Biochemist: The target is a response regulator transcription factor from Ktedonobacter, possibly just one domain, and the site is a mostly helical surface mixing charged and hydrophobic side chains. The binder is a nanobody.

Target: MTFRQNALDPLSAREQDVLHLLTRGASNQDIAEALTVTTDTIKHHVANILSKLEVTNRTQAVARARALGLLSQGE

Starting nanobody: EVQLVESGGGLVQPGGSLRLSCAASGFTSSDAIMSWVRQAPGKGLEWVSYIDDYNGYKNYADSVKGRFTISRDNSKNTLYLQMNSLRAEDTASYYCARIELTSHSSVVWGQGTLVTVSS

Backbone model:
Amino acid sequence: MTFRQNALDPLSAREQDVLHLLTRGASNQDIAEALTVTTDTIKHHVANILSKLEVTNRTQAVARARALGLLSQGE
Amino acid sequence: EVQLVESGGGLVQPGGSLRLSCAASGFTSSDAIMSWVRQAPGKGLEWVSYIDDYNGYKNYADSVKGRFTISRDNSKNTLYLQMNSLRAEDTASYYCARIELTSHSSVVWGQGTLVTVSS
Repeated sequence: MTFRQNALDPLSAREQDVLHLLTRGASNQDIAEALTVTTDTIKHHVANILSKLEVTNRTQAVARARALGLLSQGE
Repeated sequence: EVQLVESGGGLVQPGGSLRLSCAASGFTSSDAIMSWVRQAPGKGLEWVSYIDDYNGYKNYADSVKGRFTISRDNSKNTLYLQMNSLRAEDTASYYCARIELTSHSSVVWGQGTLVTVSS
């Protein structure tokens, strides 16, 4: 069992989708197209994700998310 | 080149069900995201759902969660959207889209299929 839903994870549902796509190597443009929003919207989501995970770049965000179990879903 | 063809739209009563299909061809990799997007009359585009074509990770807009199910059949390269408990507000043209993650490919759209939910 993962702890992906522990109280230390304040990510919104949309931020969780963005984080998933970040872990797949998607660019901000890819994510914007997949979720039907602008790239500026995605940049804001990425910034919020970095802040909420207390990291400074997307590589660290992916590593942190995996360590916290935030990427488990589809059960 | 990648091609997407939607089918399965039509007229249905409130509370009814439809299954949309999106047949995909012309790609050589499963490293992509497939999405359903809809446009109601007089409205902008609304994202409905996506599925990660590689690992099956999926999610839904709140407006359809619990009623719609996205899935795919790997053997036929076909994306599905099962729509249950349909409501008048689900009336829209439904489009599938494919976003290649491996590099600089633009998104590919289908031509859409119309769903009308009416008494």

Structural biologist: All structures and binding outcomes here are computed, not measured. Numbering is sequential along each chain, without an antibody scheme.

Biochemist: What does Y to F at position 50, in CDR2, do?

Structural biologist: Y50 rests against target D17 and L35, hydrogen-bonding to D17. The candidate ranks better and becomes the incumbent. F50 keeps the packing without the bond, and binder Y57 settles against D17, so removing the hydroxyl may make room for it.

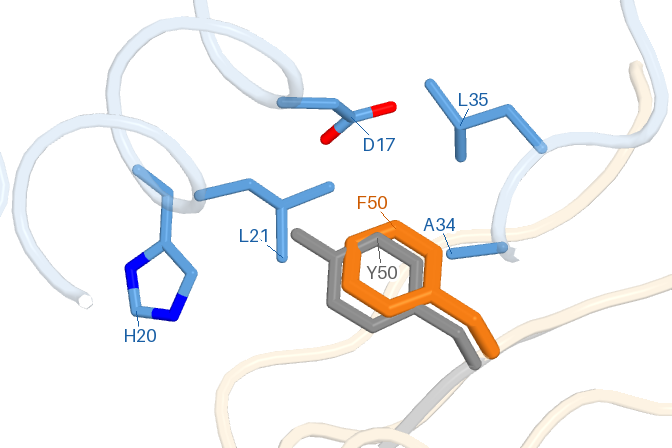
Y to F at position 50, with the old side chain gray, the new orange, and target residues including D17 and L35 blue. Here and below, any dashes link polar atoms that lie close in one sampled model; a bond that most other predictions lack is treated as absent in the text.

Biochemist: And Y to P at position 57 with N to S at 59?

Structural biologist: Both CDR2 residues pack against and hydrogen-bond to target D17, and Y57 also meets target H20. The pair underperforms in silico. Only S59's bond and P57's H20 contact remain, probably leaving D17 poorly covered.

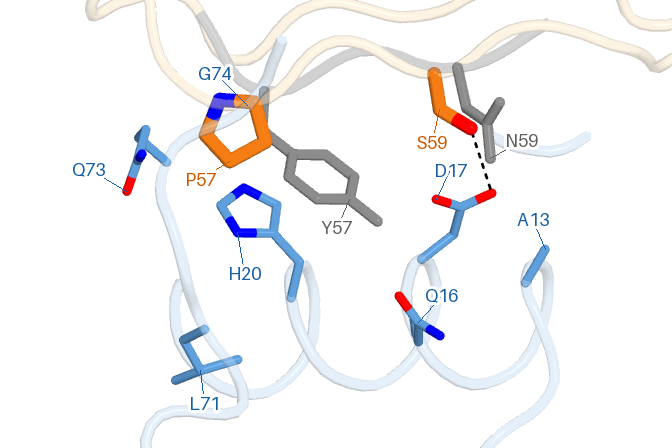
Y to P at 57 and N to S at 59, near target D17 and H20.

Biochemist: In CDR3, L to G at position 101 and V to I at 107?

Structural biologist: L101 lies against target R24, A26 and D30, and V107 against target E33. This ranks far worse, with no reliable placement. Losing leucine's bulk is a plausible cause, though not isolated.

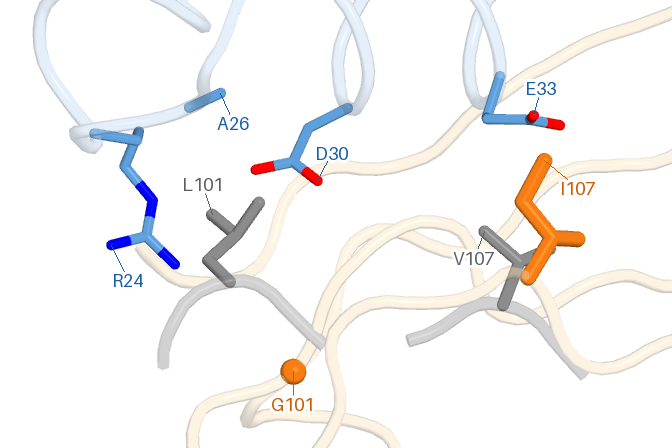
L to G at 101 and V to I at 107, overlaid on the earlier pose near target R24 and E33.

Biochemist: What about D to N at position 31, in CDR1, with F to Y at 50?

Structural biologist: D31 forms a salt bridge with target R24, while F50 touches target D17 and L35. The candidate is predicted to bind more weakly. N31 makes a neutral hydrogen bond instead, and Y50 bonds to D17 as binder Y57 lets go, suggesting the tyrosines compete.

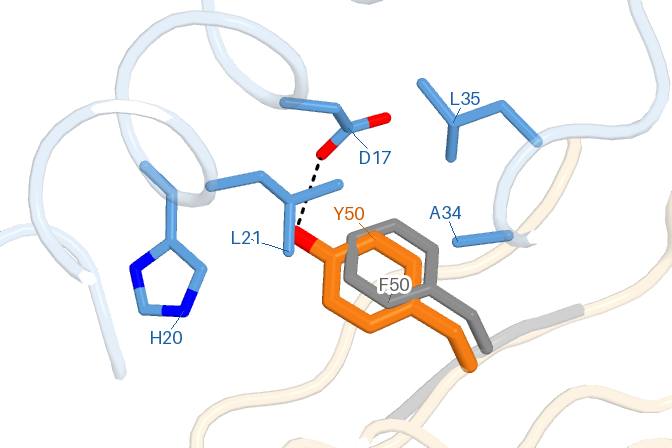
F to Y at 50, near target D17 and H20.

Biochemist: S to N at position 30 and N to D at 55?

Structural biologist: S30 has no steady contact, and N55 grazes target H20, R24, Q73 and E75. The pair outperforms in silico and is kept. N30 only brushes target R24, and D55 target H20 and G74, so contacts don't explain the gain.

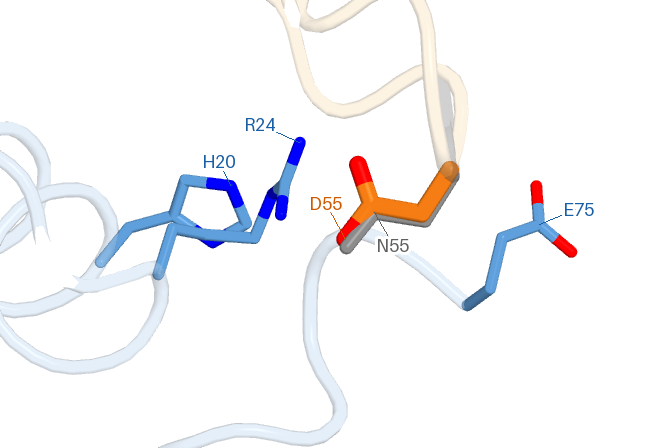
N to D at 55, near target H20, R24 and E75.

Biochemist: How about D to N at position 31, D to L at 53, I to V at 99 and H to S at 104?

Structural biologist: D31 pairs with target R24, I99 sits on target D30, E33 and A34, and the others lack steady partners. The set is predicted to be advantageous and joins the incumbent. N31 hydrogen-bonds to R24, V99 keeps isoleucine's contacts, and binder S105 gains a hydrogen bond to D30. That may help, but no single mutation can take credit.

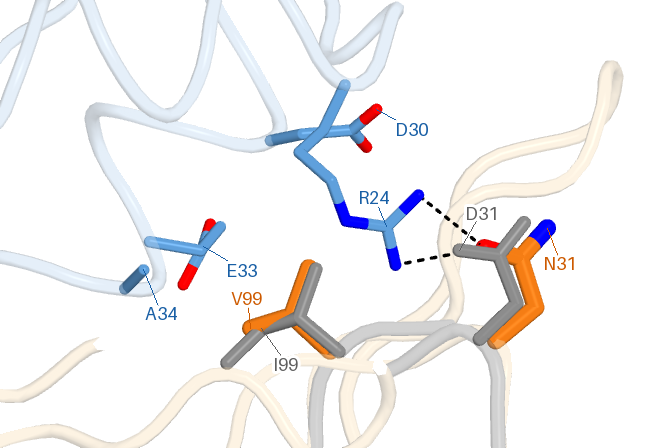
I to V at 99 and D to N at 31, near target R24, D30 and E33.

Biochemist: F to Y at position 50, Y to S at 54, D to S at 55 and K to S at 58?

Structural biologist: F50 meets target D17 and L35, Y54 leans on target R24, and the others make little or no contact. Predicted binding is much weaker. S54 scarcely reaches R24, and Y50 again bonds to D17 while Y57 loses its packing there. Both changes may contribute.

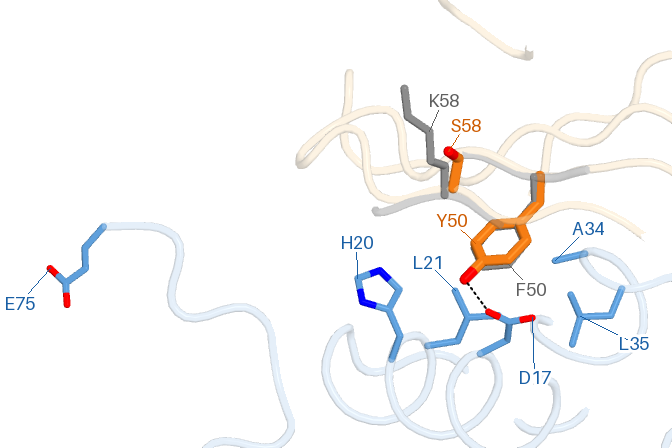
F to Y at 50 and K to S at 58, with target D17, L35 and E75.

Biochemist: N to F at position 59 alone?

Structural biologist: N59 touches and hydrogen-bonds to target D17. The mutation ranks far worse. F59 contacts target A13 and D17 but cannot donate a hydrogen bond, and binder Y57 disengages from D17, which apparently needs these polar partners.

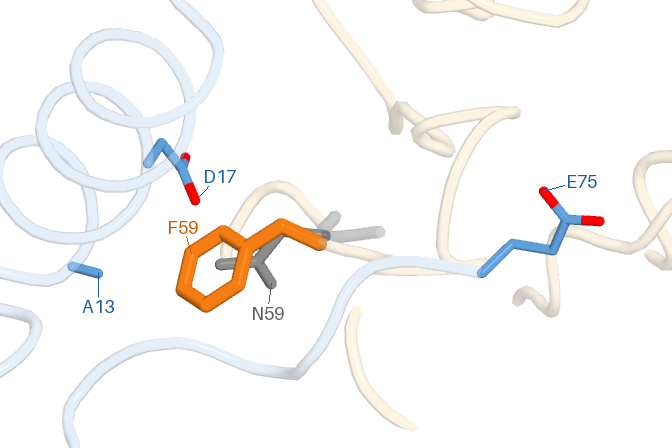
N to F at 59, near target A13 and D17.

Biochemist: F to L at position 50, D to I at 52, Y to A at 57 and V to I at 107?

Structural biologist: D52 hydrogen-bonds to target H20 and pairs with target R24. F50 and Y57 cover target D17, and V107 touches target E33. The candidate underperforms badly in silico, with no dependable pose, perhaps because a charge pair and both rings disappear together.

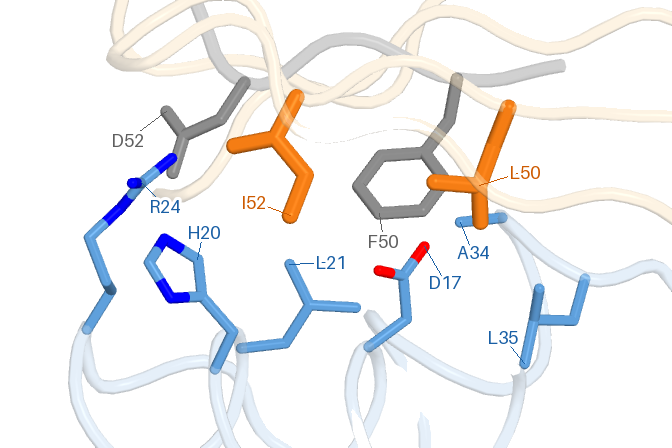
F to L at 50 and D to I at 52, near target D17, H20 and R24.

Biochemist: Y to T at position 57 by itself?

Structural biologist: Y57 spans target H20 and D17. Replacing it is predicted to be very damaging. T57 keeps H20 and hydrogen-bonds to target S72, but seems too short to reach D17.

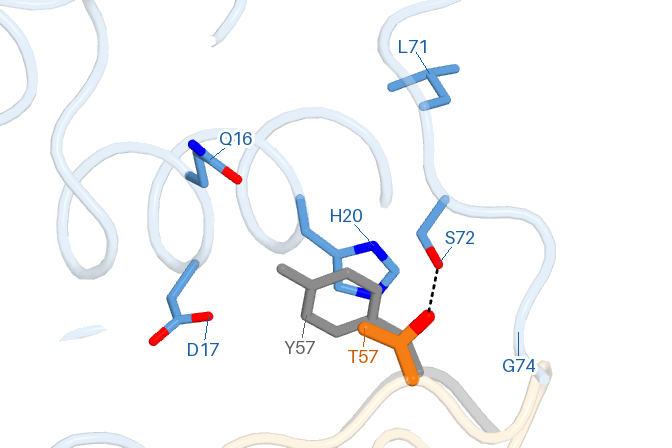
Y to T at 57, near target D17, H20 and S72.

Biochemist: I to E at position 33, S to A at 35, Y to I at 57 and L to I at 101?

Structural biologist: In CDR1, I33 touches target L21 and A34, and S35 bonds to A34's backbone. Y57 holds target D17, and L101 adjoins target A26. This ranks far worse, and its placement is uncertain. Putting a charge on a hydrophobic patch is one possible cause.

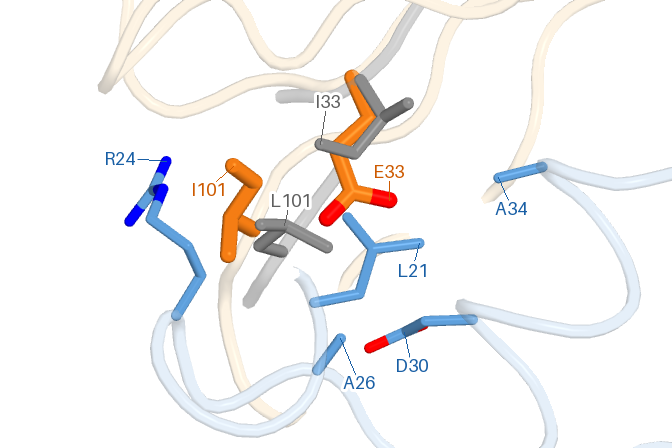
L to I at 101 and I to E at 33, overlaid on the earlier pose near target L21, A26 and A34.

Biochemist: F to M at position 50 with D to G at 55?

Structural biologist: F50 covers target D17 and L35, while D55 skims target H20 and R24. The pair is predicted to bind far more weakly. M50 shifts to target L21, and binder N31 and Y54 release R24 as binder L53 moves in. The ring may help seat CDR2, though glycine could also loosen it.

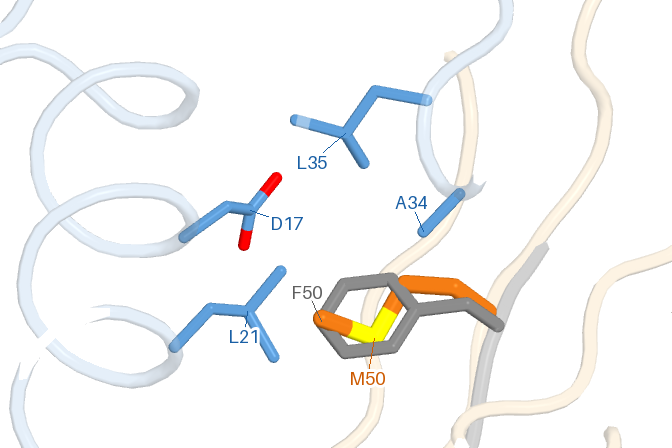
F to M at 50, near target D17, L21 and L35.

Biochemist: A to H at position 32, Y to W at 54, V to N at 99 and L to W at 101?

Structural biologist: A32 grazes target R24, Y54 and L101 press on it, and V99 meets target D30, E33 and A34. The ranking is far worse. N99 keeps only A34, W101 reaches target L21, and binder S35 and W47 lose their bonds to A34's backbone. Added bulk may displace the binder.

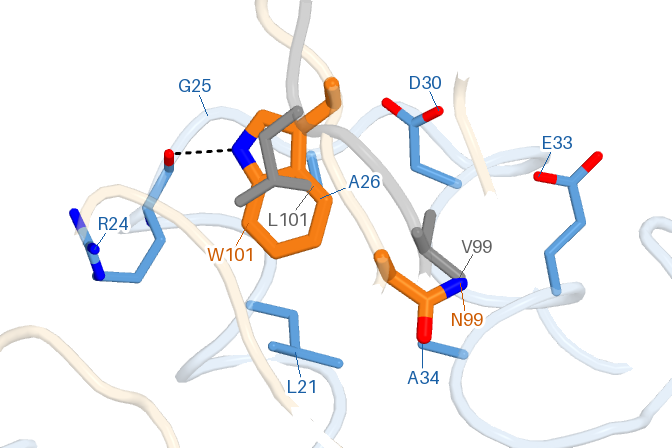
L to W at 101 and V to N at 99, near target L21, D30 and A34.

Biochemist: I to Y at position 33, L to F at 101, S to G at 105 and V to I at 107?

Structural biologist: I33 touches target L21 and A34, L101 and S105 engage target D30, and V107 meets target E33. In silico, this falls far behind. Y33 bonds to D30's backbone, but F101 and G105 lose D30, and binder V99 leaves A34. The rings may crowd this patch.

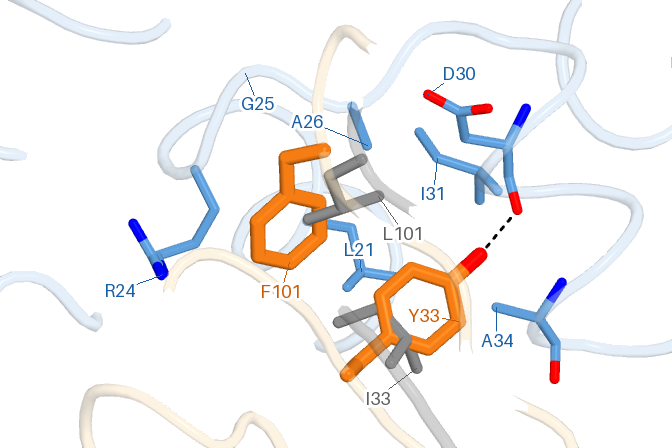
L to F at 101 and I to Y at 33, near target L21, D30 and A34.

Biochemist: F to H at position 50, D to G at 52, Y to F at 54 and L to E at 101?

Structural biologist: F50 lies on target D17 and L35, and the rest surround target R24. The set is predicted to be severely damaging, and no trustworthy pose emerges. G52 cannot form a salt bridge, and E101 might repel target D30.

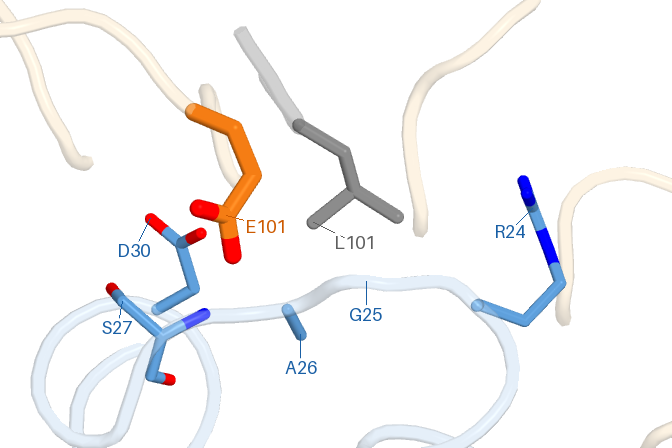
L to E at 101, overlaid on the earlier pose near target R24 and D30.

Biochemist: Y to D at position 54 and Y to N at 57?

Structural biologist: Y54 touches target R24, and Y57 target D17 and H20. The candidate ranks far worse. D54 still meets R24, but N57 loses D17, a loss the added acid apparently cannot offset.

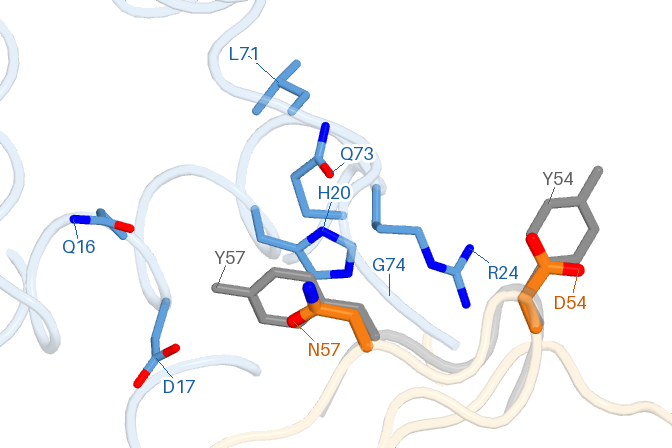
Y to N at 57 and Y to D at 54, near target D17, H20 and R24.

Biochemist: Y to N at position 57 with V to S at 107?

Structural biologist: Y57 bridges target D17 and H20, and V107 rests on target E33. Much weaker binding is predicted. S107 hydrogen-bonds to E33, but N57 again misses D17, the likelier problem given the threonine result.

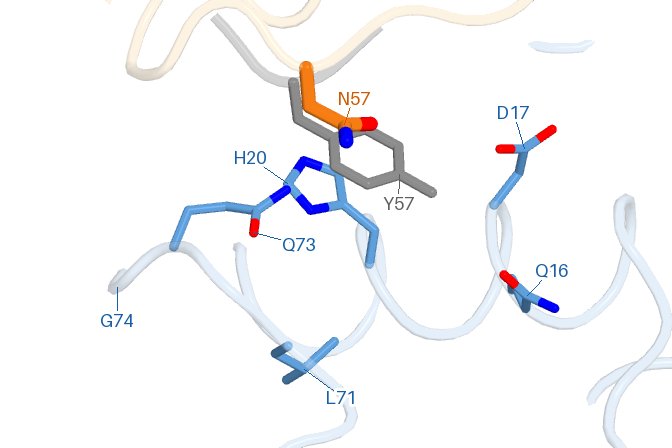
Y to N at 57, near target D17 and H20.

Biochemist: L to R at position 101?

Structural biologist: L101 contacts target R24, A26 and D30. Arginine ranks worse. It bonds to R24's backbone but leaves D30, and binder N31 and D52 lose their hold on R24. Neighbouring positive charges may push R24 out of place.

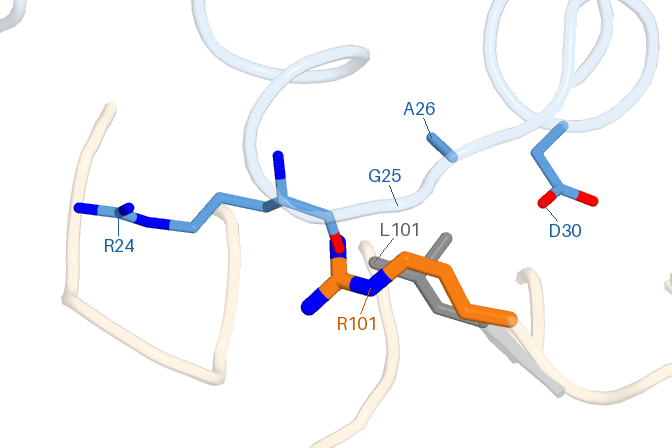
L to R at 101, near target R24, A26 and D30.

Biochemist: K to L at position 58?

Structural biologist: K58, in CDR2, has no steady target partner. The mutation is predicted to be tolerated, ranking about the same, so the incumbent stays. L58 merely brushes target G74, probably too peripheral to matter.

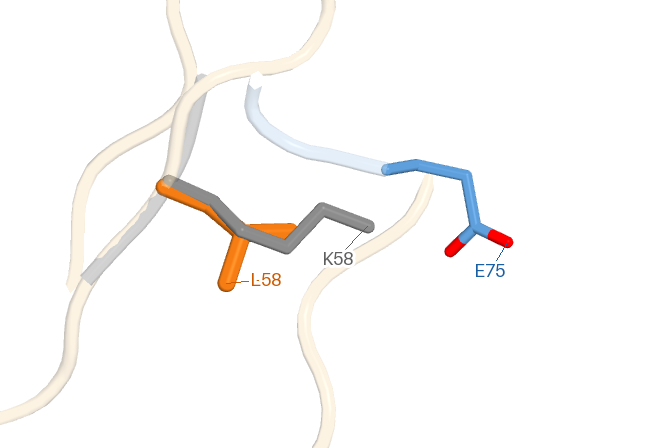
K to L at 58, with target E75.

Biochemist: Which design is best overall?

Structural biologist: The incumbent, which ranks far better than the start. It carries S to N at position 30, D to N at 31, Y to F at 50, D to L at 53, N to D at 55, I to V at 99 and H to S at 104.

Its sequence: EVQLVESGGGLVQPGGSLRLSCAASGFTSNNAIMSWVRQAPGKGLEWVSFIDLYDGYKNYADSVKGRFTISRDNSKNTLYLQMNSLRAEDTASYYCARVELTSSSSVVWGQGTLVTVSS

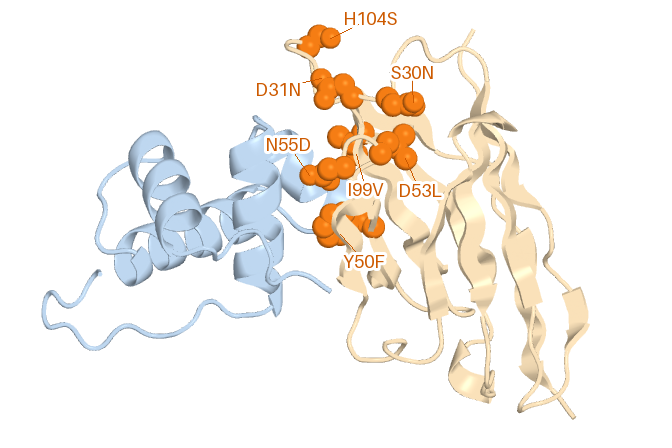
The final complex, with the target pale blue, the binder pale orange and side chains that differ from the start as orange spheres.

Biochemist: So what does this target want from a binder?

Structural biologist: The predictions favor hydrogen bonds to target D17 from binder Y57 and N59, beside a ring without a hydroxyl at 50. At 101 they prefer leucine, medium-sized and uncharged, to arginine. Single mutations support those choices.

Less directly, they favor surrounding target R24 with the binder's acidic D52 and aromatic Y54, keeping compact hydrophobic residues at 33 and 99 against target A34, and retaining the hydrogen bonds from binder S35 and S105. They argue against shortening 57, putting phenylalanine at 59 and, judging from combined mutations, placing acids or large rings at 33 or 101.